Arsenate reductase presented a chemically mixed site. Its helices and loops carried many lysines and arginines, a few acids, and exposed leucines and aromatic rings, so a binder had to cover nonpolar surface without stranding the charges beside it.

The target sequence was: MRIFYYLSTCQTCKRIIKDLDLNDSIQRIDIKKTPINRDQLNYLYKIEGSYENLINKRAKLFKTPGLRNKALEENDYKKLLLEHYTFLKRPVLAYDNNLFIGNSSNVIIKMKKFLSEQ

The starting nanobody (VHH) was: EVQLVESGGGLVQPGGSLTLSCAASGFTYRVGLRAWYRQAPGKKRELVAGIDFLDYTVYMDSVKGRFTISRDNAKNSVYLQMNSLRAEDTAVYYCARQTDLDGTGPGDDYSWGQGTLVTVSS

In silico complex, binder last:
Amino acid sequence: MRIFYYLSTCQTCKRIIKDLDLNDSIQRIDIKKTPINRDQLNYLYKIEGSYENLINKRAKLFKTPGLRNKALEENDYKKLLLEHYTFLKRPVLAYDNNLFIGNSSNVIIKMKKFLSEQ
Amino acid sequence: EVQLVESGGGLVQPGGSLTLSCAASGFTYRVGLRAWYRQAPGKKRELVAGIDFLDYTVYMDSVKGRFTISRDNAKNSVYLQMNSLRAEDTAVYYCARQTDLDGTGPGDDYSWGQGTLVTVSS
């Protein structure tokens, strides 16, 4: 499975897409238009081993009364990832059994190197 | 696009009650805070009550114990039960939904309804 998850309203994601020069064999999914489903989340979890590590902790919904100042566990993070697209870190490259999460310089460098070696 | 339609405003005596309703359309996700705001003449618009997607609620201090916000997901509606109304509750009440959830736009944090007037007069 070869999927690049991004957010269409994220300018950083758009710049990364241009920089990576993704080939046509990699499916691009705008998580705002097509939120991840249970099967896609299970696939990511199998590689990553933690739902918390998939969470965008800067999501504005964390300020909501029901989540503010709450201690969350793995099952809570799973529910949030399925509740709304803004909880997922982006971009995410899932390439067979390899997973690259987020937009840090180190992650993008590793992603580019990985793609050039395929 | 989200559309919000308020109803239930009117004229009521002090100590009376009203129920405001807000029907929403045009979205497919449970979203951030659904809220009632109010604006009296010459004053800033202020948060009255809010309810989140987990059904947790917040209230401004002056309405606690008198007002109750609730939600009906099947009808995609939010309600404000207003009891023990006072003259200072006189305002235009607006239904609002938080919209800037992905942090990308320069626009408002909320979509707003048209407002419904509540007048509490002796």

All structures and binding effects here were computed, not measured. Numbering runs sequentially along each chain rather than by an antibody scheme. Edits were always in the binder, and "the parent" means the best design at that point.

## Variant 1: F53V, T104D

F53 in CDR2 lay against target T64, L67, L80, E83 and F87, while T104 in CDR3 had no stable partner. The prediction for F53V with T104D was enhanced binding, and both were kept.

V53 settled against target L61, L80 and F87. D104 formed salt bridges with target R58 and R90 and a hydrogen bond with N56. An acid between two arginines was a plausible source of the gain, though CDR2 also shifted and neither edit was tested alone.

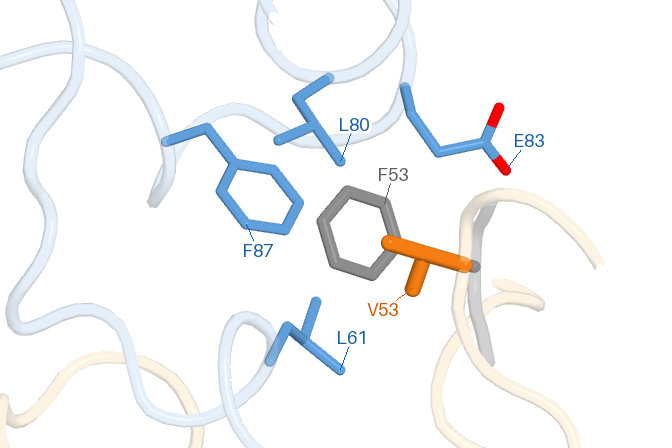
F53V near target L61, L80, E83 and F87, with the old binder overlaid on the new pose (old side chain gray, new orange, target blue). Each close-up shows one of several predicted models, with close polar atoms joined by dashes; the text counts only contacts that most of the models share.

## Variant 2: D102E, D108P

D102 paired with target K32 and hydrogen-bonded to T9, Y85 and, through its backbone, R90. D108 made no lasting contact. With D102E and D108P, the binder was expected to bind far less avidly than the parent.

No reliable pose emerged, so the contacts could not explain the loss or assign it to either edit.

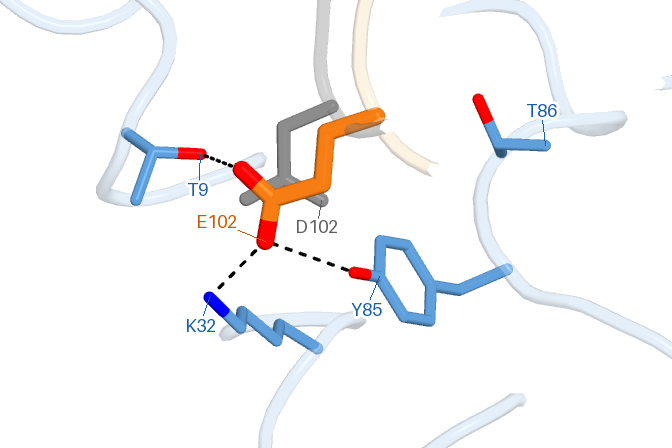
D102E beside target T9, K32, Y85 and T86.

## Variant 3: L101Y, G105W

L101 rested on target L61 and H84, and the G105 backbone hydrogen-bonded to target R58 and K63. When L101Y and G105W were modeled, the complex was strongly destabilized.

The binder could not be placed with confidence. Two large rings may have crowded a stretch of CDR3 that ran close against the target's backbone.

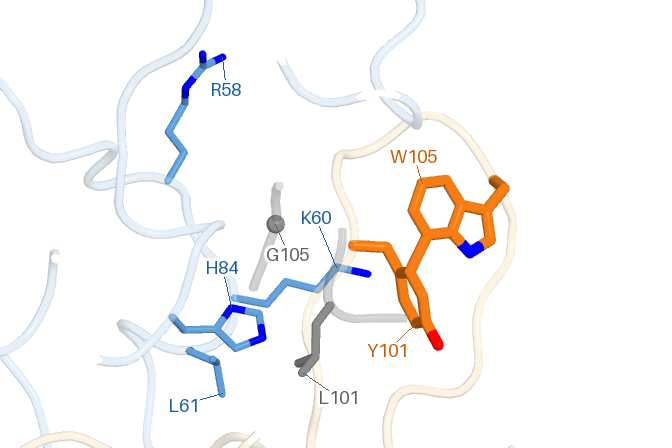
L101Y and G105W overlaid on the parent's pose, near target R58, K60, L61 and H84.

## Variant 4: Y29W, P106D

Y29 in CDR1 leaned on target H84 and Y85, while P106 in CDR3 grazed target K63. The predicted call for Y29W with P106D was sharply reduced binding.

There was no dependable structure to inspect. The larger indole might have fitted poorly, or losing proline might have loosened the loop.

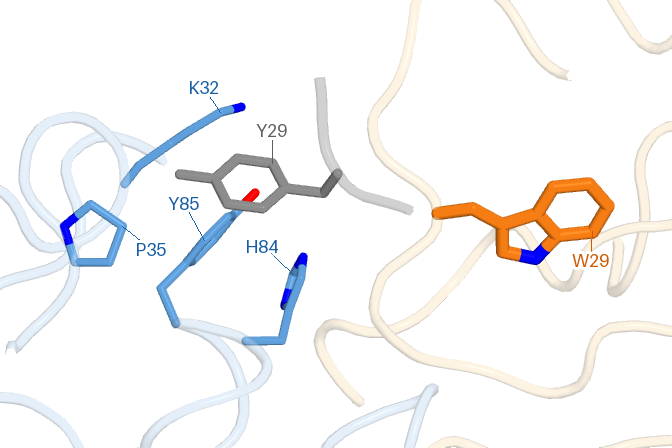
Y29W overlaid on the parent's pose, near target K32, P35, H84 and Y85.

## Variant 5: T99E, G103E

T99 and G103, both in CDR3, only brushed target K60. The binder carrying T99E and G103E was predicted to hold the target much more weakly than the parent.

Its pose was uncertain. A nearby lysine does not guarantee a salt bridge, and two more carboxylates may have been hard to fit into an already acidic loop.

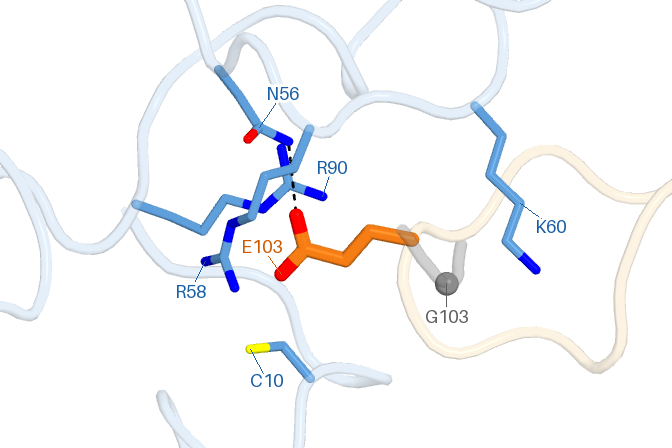
G103E near target C10, N56, R58, K60 and R90.

## Variant 6: L54Y, T57Y

In CDR2, L54 sat against target D76, K79 and L80, and T57 skimmed target L67. Modeling L54Y with T57Y left the complex far less stable.

No clear binding mode remained. Possibly the helix face that accommodated leucine had no room for a longer, rigid tyrosine, although T57Y could also have been responsible.

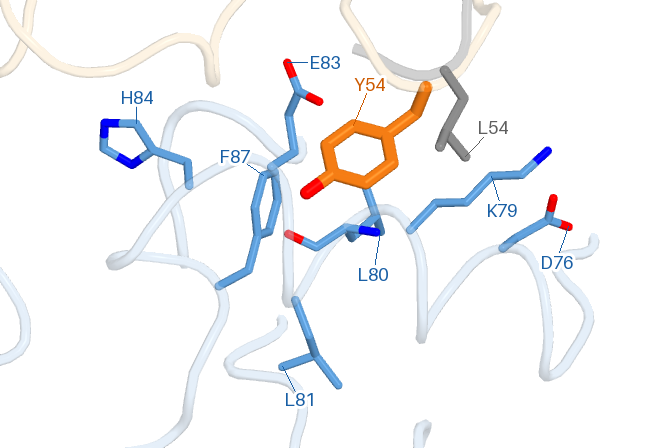
L54Y overlaid on the parent's pose, near target D76, K79, L80, E83 and F87.

## Variant 7: V58Y, G107D

Binder V58 in CDR2 touched target G66 and L67, and G107 in CDR3 lay just within reach of target K60. Together, V58Y and G107D were predicted to reduce binding greatly.

Without a trustworthy pose, the cause stayed open. Extra bulk against the target loop was one candidate, and a poorly positioned aspartate another.

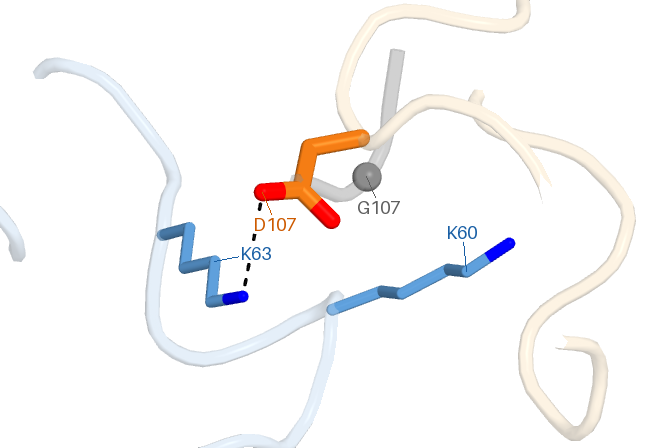
G107D near target K60 and K63.

## Variant 8: G50S, D102E, G107A

G50 in CDR2 had no regular partner, D102 engaged target T9, K32, Y85 and R90, and G107 grazed target K60. With G50S, D102E and G107A, the binder was expected to bind less avidly than the parent.

S50 stayed out of contact and A107 met target K63. E102 kept most of the aspartate's partners but lost the backbone bond to target R90. Salt bridges from binder R30 to target E83 and binder D52 to target K70 also disappeared, suggesting a cost spread across the interface.

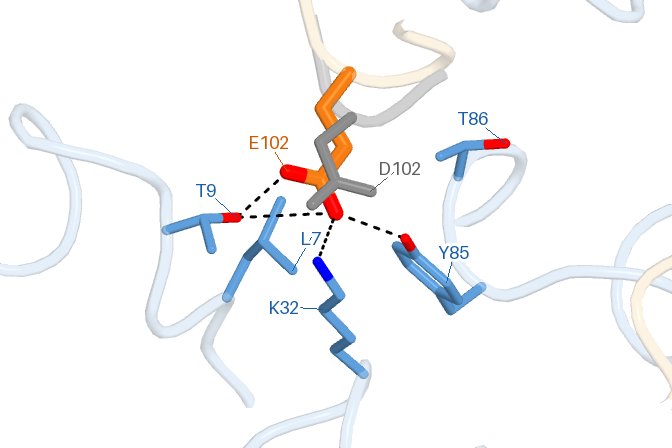
D102E among target L7, T9, K32, Y85 and T86.

## Variant 9: T99W, D100Q

T99 scarcely reached target K60, to which D100 made a backbone hydrogen bond. When T99W and D100Q were modeled, the complex was severely destabilized.

The pose was unresolved. Adding a bulky ring while removing a negative charge beside the lysine may have upset this part of CDR3.

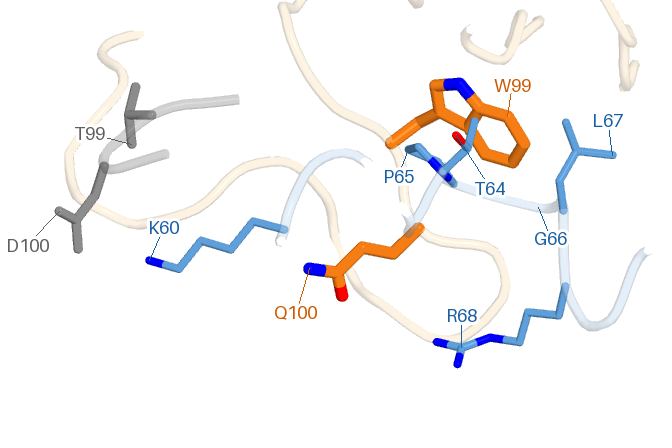
T99W and D100Q overlaid on the parent's pose, near target K60 and T64 through R68.

## Variant 10: V53L, L101T

V53 contacted target L61, L80 and F87, and L101 covered target L61 and H84. The prediction for V53L with L101T was reduced binding.

L53 traded target L80 for E83, while T101 retained only L61. Binder R30 lost its salt bridge to target E83. The small, polar threonine probably covered less nonpolar surface, and the longer leucine may have disturbed its neighbors.

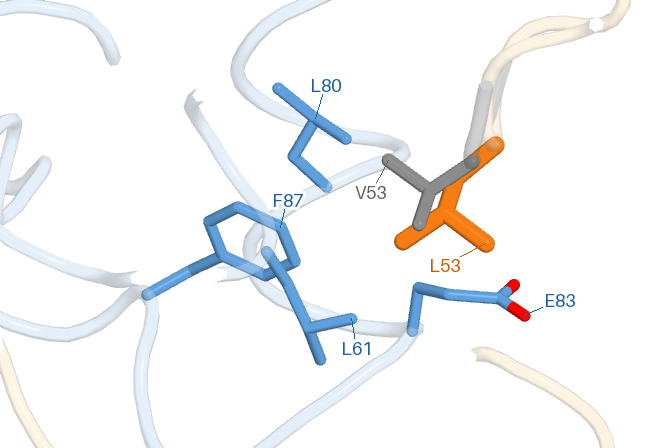
V53L against target L61, L80, E83 and F87.

## Variant 11: L33F, D108P

Neither L33 in CDR1 nor D108 in CDR3 touched the target consistently in the parent. The binder with L33F and D108P was expected to bind more avidly, and it became the new parent.

F33 lay on target T64 and P65, while P108 brushed K63 and P65. CDR2 rearranged, with binder Y56 gaining a hydrogen bond to target D76. Aromatic rings stack well on proline, making F33 a likely contributor. D108P had also appeared in variant 2, so that loss had not ruled it out.

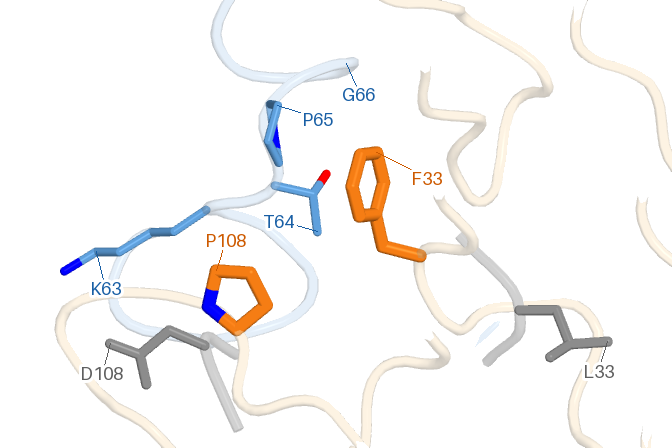
L33F and D108P near target K63, T64, P65 and G66, with the old binder overlaid on the new pose.

## Variant 12: D52N, G103S, G107E

D52 touched target G66 and hydrogen-bonded to the L67 backbone. G103 shared a backbone hydrogen bond with target K60, and G107 lightly touched K60, K63 and R68. Modeling D52N, G103S and G107E stabilized the complex, and all three were carried forward.

N52 bonded to the backbone of target P65, S103 preserved the K60 bond, and E107 paired with target R68, although binder D104 lost its bridge to R58. Unlike aspartate, asparagine can donate a hydrogen bond to a carbonyl. That and the new ion pair may have supplied the gain.

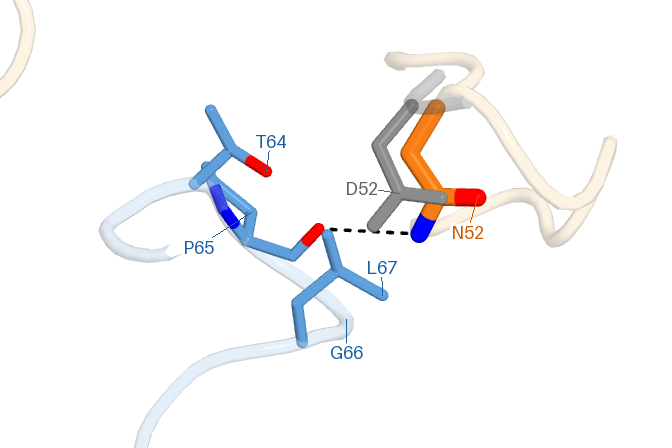
D52N beside target T64, P65, G66 and L67.

## Variant 13: F33N, D104Q

F33 covered target T64 and P65, while D104 engaged target N56 and R58 and paired with R90. The predicted call for F33N with D104Q was a large drop in binding.

No convincing pose was found. Removing both a packing ring and a paired charge probably weakened two separate anchors.

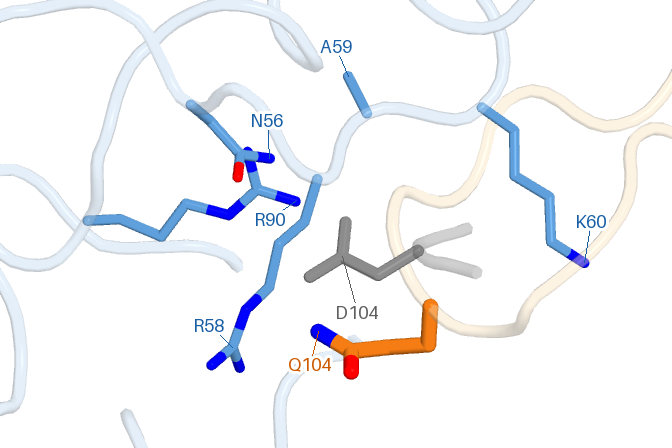
D104Q near target N56, R58, A59, K60 and R90.

## Variant 14: R30K, F33P

In CDR1, R30 formed a salt bridge with target E83, and F33 rested on target T64 and P65. With R30K and F33P, the binder was expected to bind much less avidly than the parent.

Neither new residue held a contact. Lysine kept the charge but perhaps lacked arginine's reach and hydrogen-bonding geometry, while proline offered no aromatic face and may have bent the backbone.

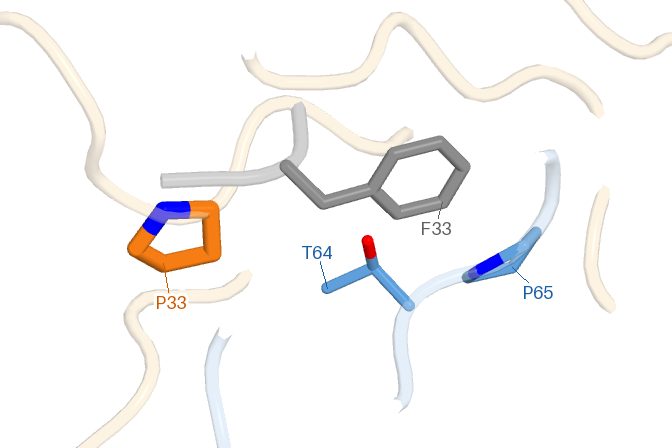
F33P beside target T64 and P65.

## Variant 15: R30Y, D104P

R30 and D104 held salt bridges to target E83 and R90, respectively. When R30Y and D104P were modeled, the complex lost much of its stability.

Y30 found no lasting partner, and P104 made only a backbone hydrogen bond to target K60. New backbone bonds elsewhere apparently could not make up for the missing ion pairs.

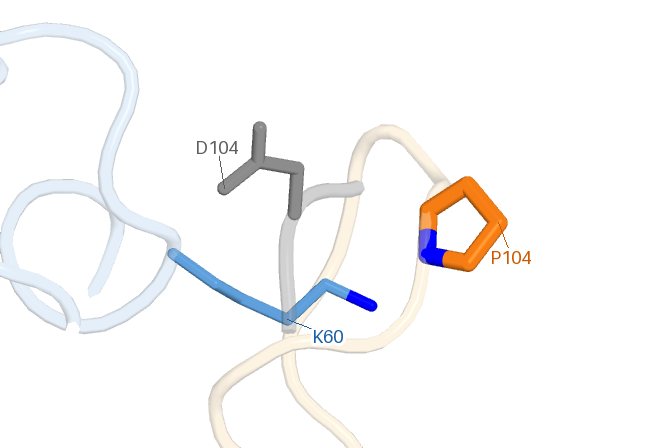
D104P near target K60, with the old binder overlaid on the new pose.

## Variant 16: R34T, D102E

R34 in CDR1 had no persistent target contact, while D102 paired with target K32 and hydrogen-bonded to Y85. R34T with D102E was predicted to enhance binding, and both edits were retained.

T34 also stayed off the target, E102 kept the same partners, and binder P108 gained contact with target T64. These contacts did little to explain the gain, though removing an arginine may have eased repulsion from a basic site. D102E had accompanied two earlier losses, so its companion edits or the changed parent probably mattered.

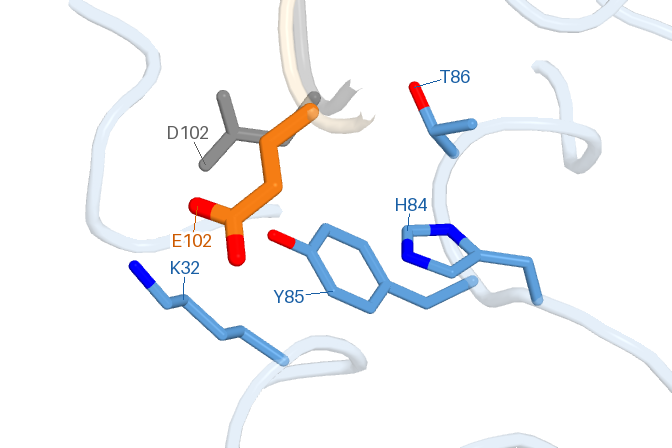
D102E beside target K32, H84, Y85 and T86.

## Variant 17: Y56R, Q98L, D104L

Binder Y56 hydrogen-bonded to target D76, Q98 bonded to the target K60 backbone and touched L61, and D104 engaged target N56, R58 and R90. With Y56R, Q98L and D104L, predicted binding was far weaker than the parent's.

R56 gained a salt bridge to target D76. L98 lay against target K60 and L61, and L104 against R58, but the polar bonds at both positions were gone. Nonpolar contact was probably a poor substitute for them.

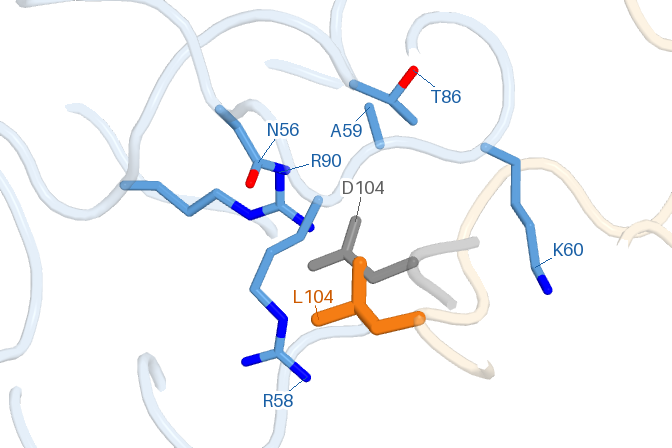
D104L among target N56, R58, A59, K60, T86 and R90.

## The best design and what the target favored

Variant 16 was the best overall, with a confidently modeled interface and far better predicted binding than the start. It carried L33F, R34T, D52N, F53V, D102E, G103S, T104D, G107E and D108P.

Its sequence was: EVQLVESGGGLVQPGGSLTLSCAASGFTYRVGFTAWYRQAPGKKRELVAGINVLDYTVYMDSVKGRFTISRDNAKNSVYLQMNSLRAEDTAVYYCARQTDLESDGPEPDYSWGQGTLVTVSS

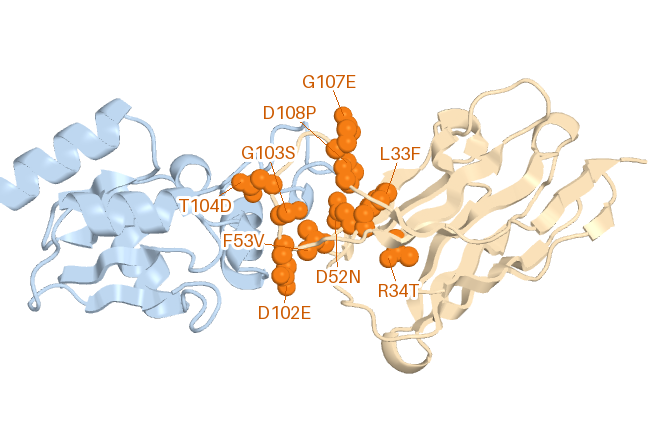
The whole final complex, with the target pale blue, the binder pale orange and side chains that differ from the start as orange spheres.

The predictions favored a CDR3 whose acids each met a basic partner: D100 and D109 with target K60, E102 with K32, D104 with R90, and E107 with R68. Binder S103 and G105 held that loop against the target's backbone. In CDR1, arginine at 30 supplied the opposite charge for target E83.

Around those charges, the favored binder had an aromatic ring at 33 over target T64 and P65, and amides at 52 and 98 to bond with the target's backbone. Modest aliphatic side chains at 53, 54 and 101 covered the patch around target L61, L67, L80 and F87.

Because edits came in groups, these preferences remained inferences. The predictions went against variants that removed the acid at 104, the arginine at 30 or the ring at 33, added acids at 99 and 103, or introduced large aromatics into CDR2 or CDR3.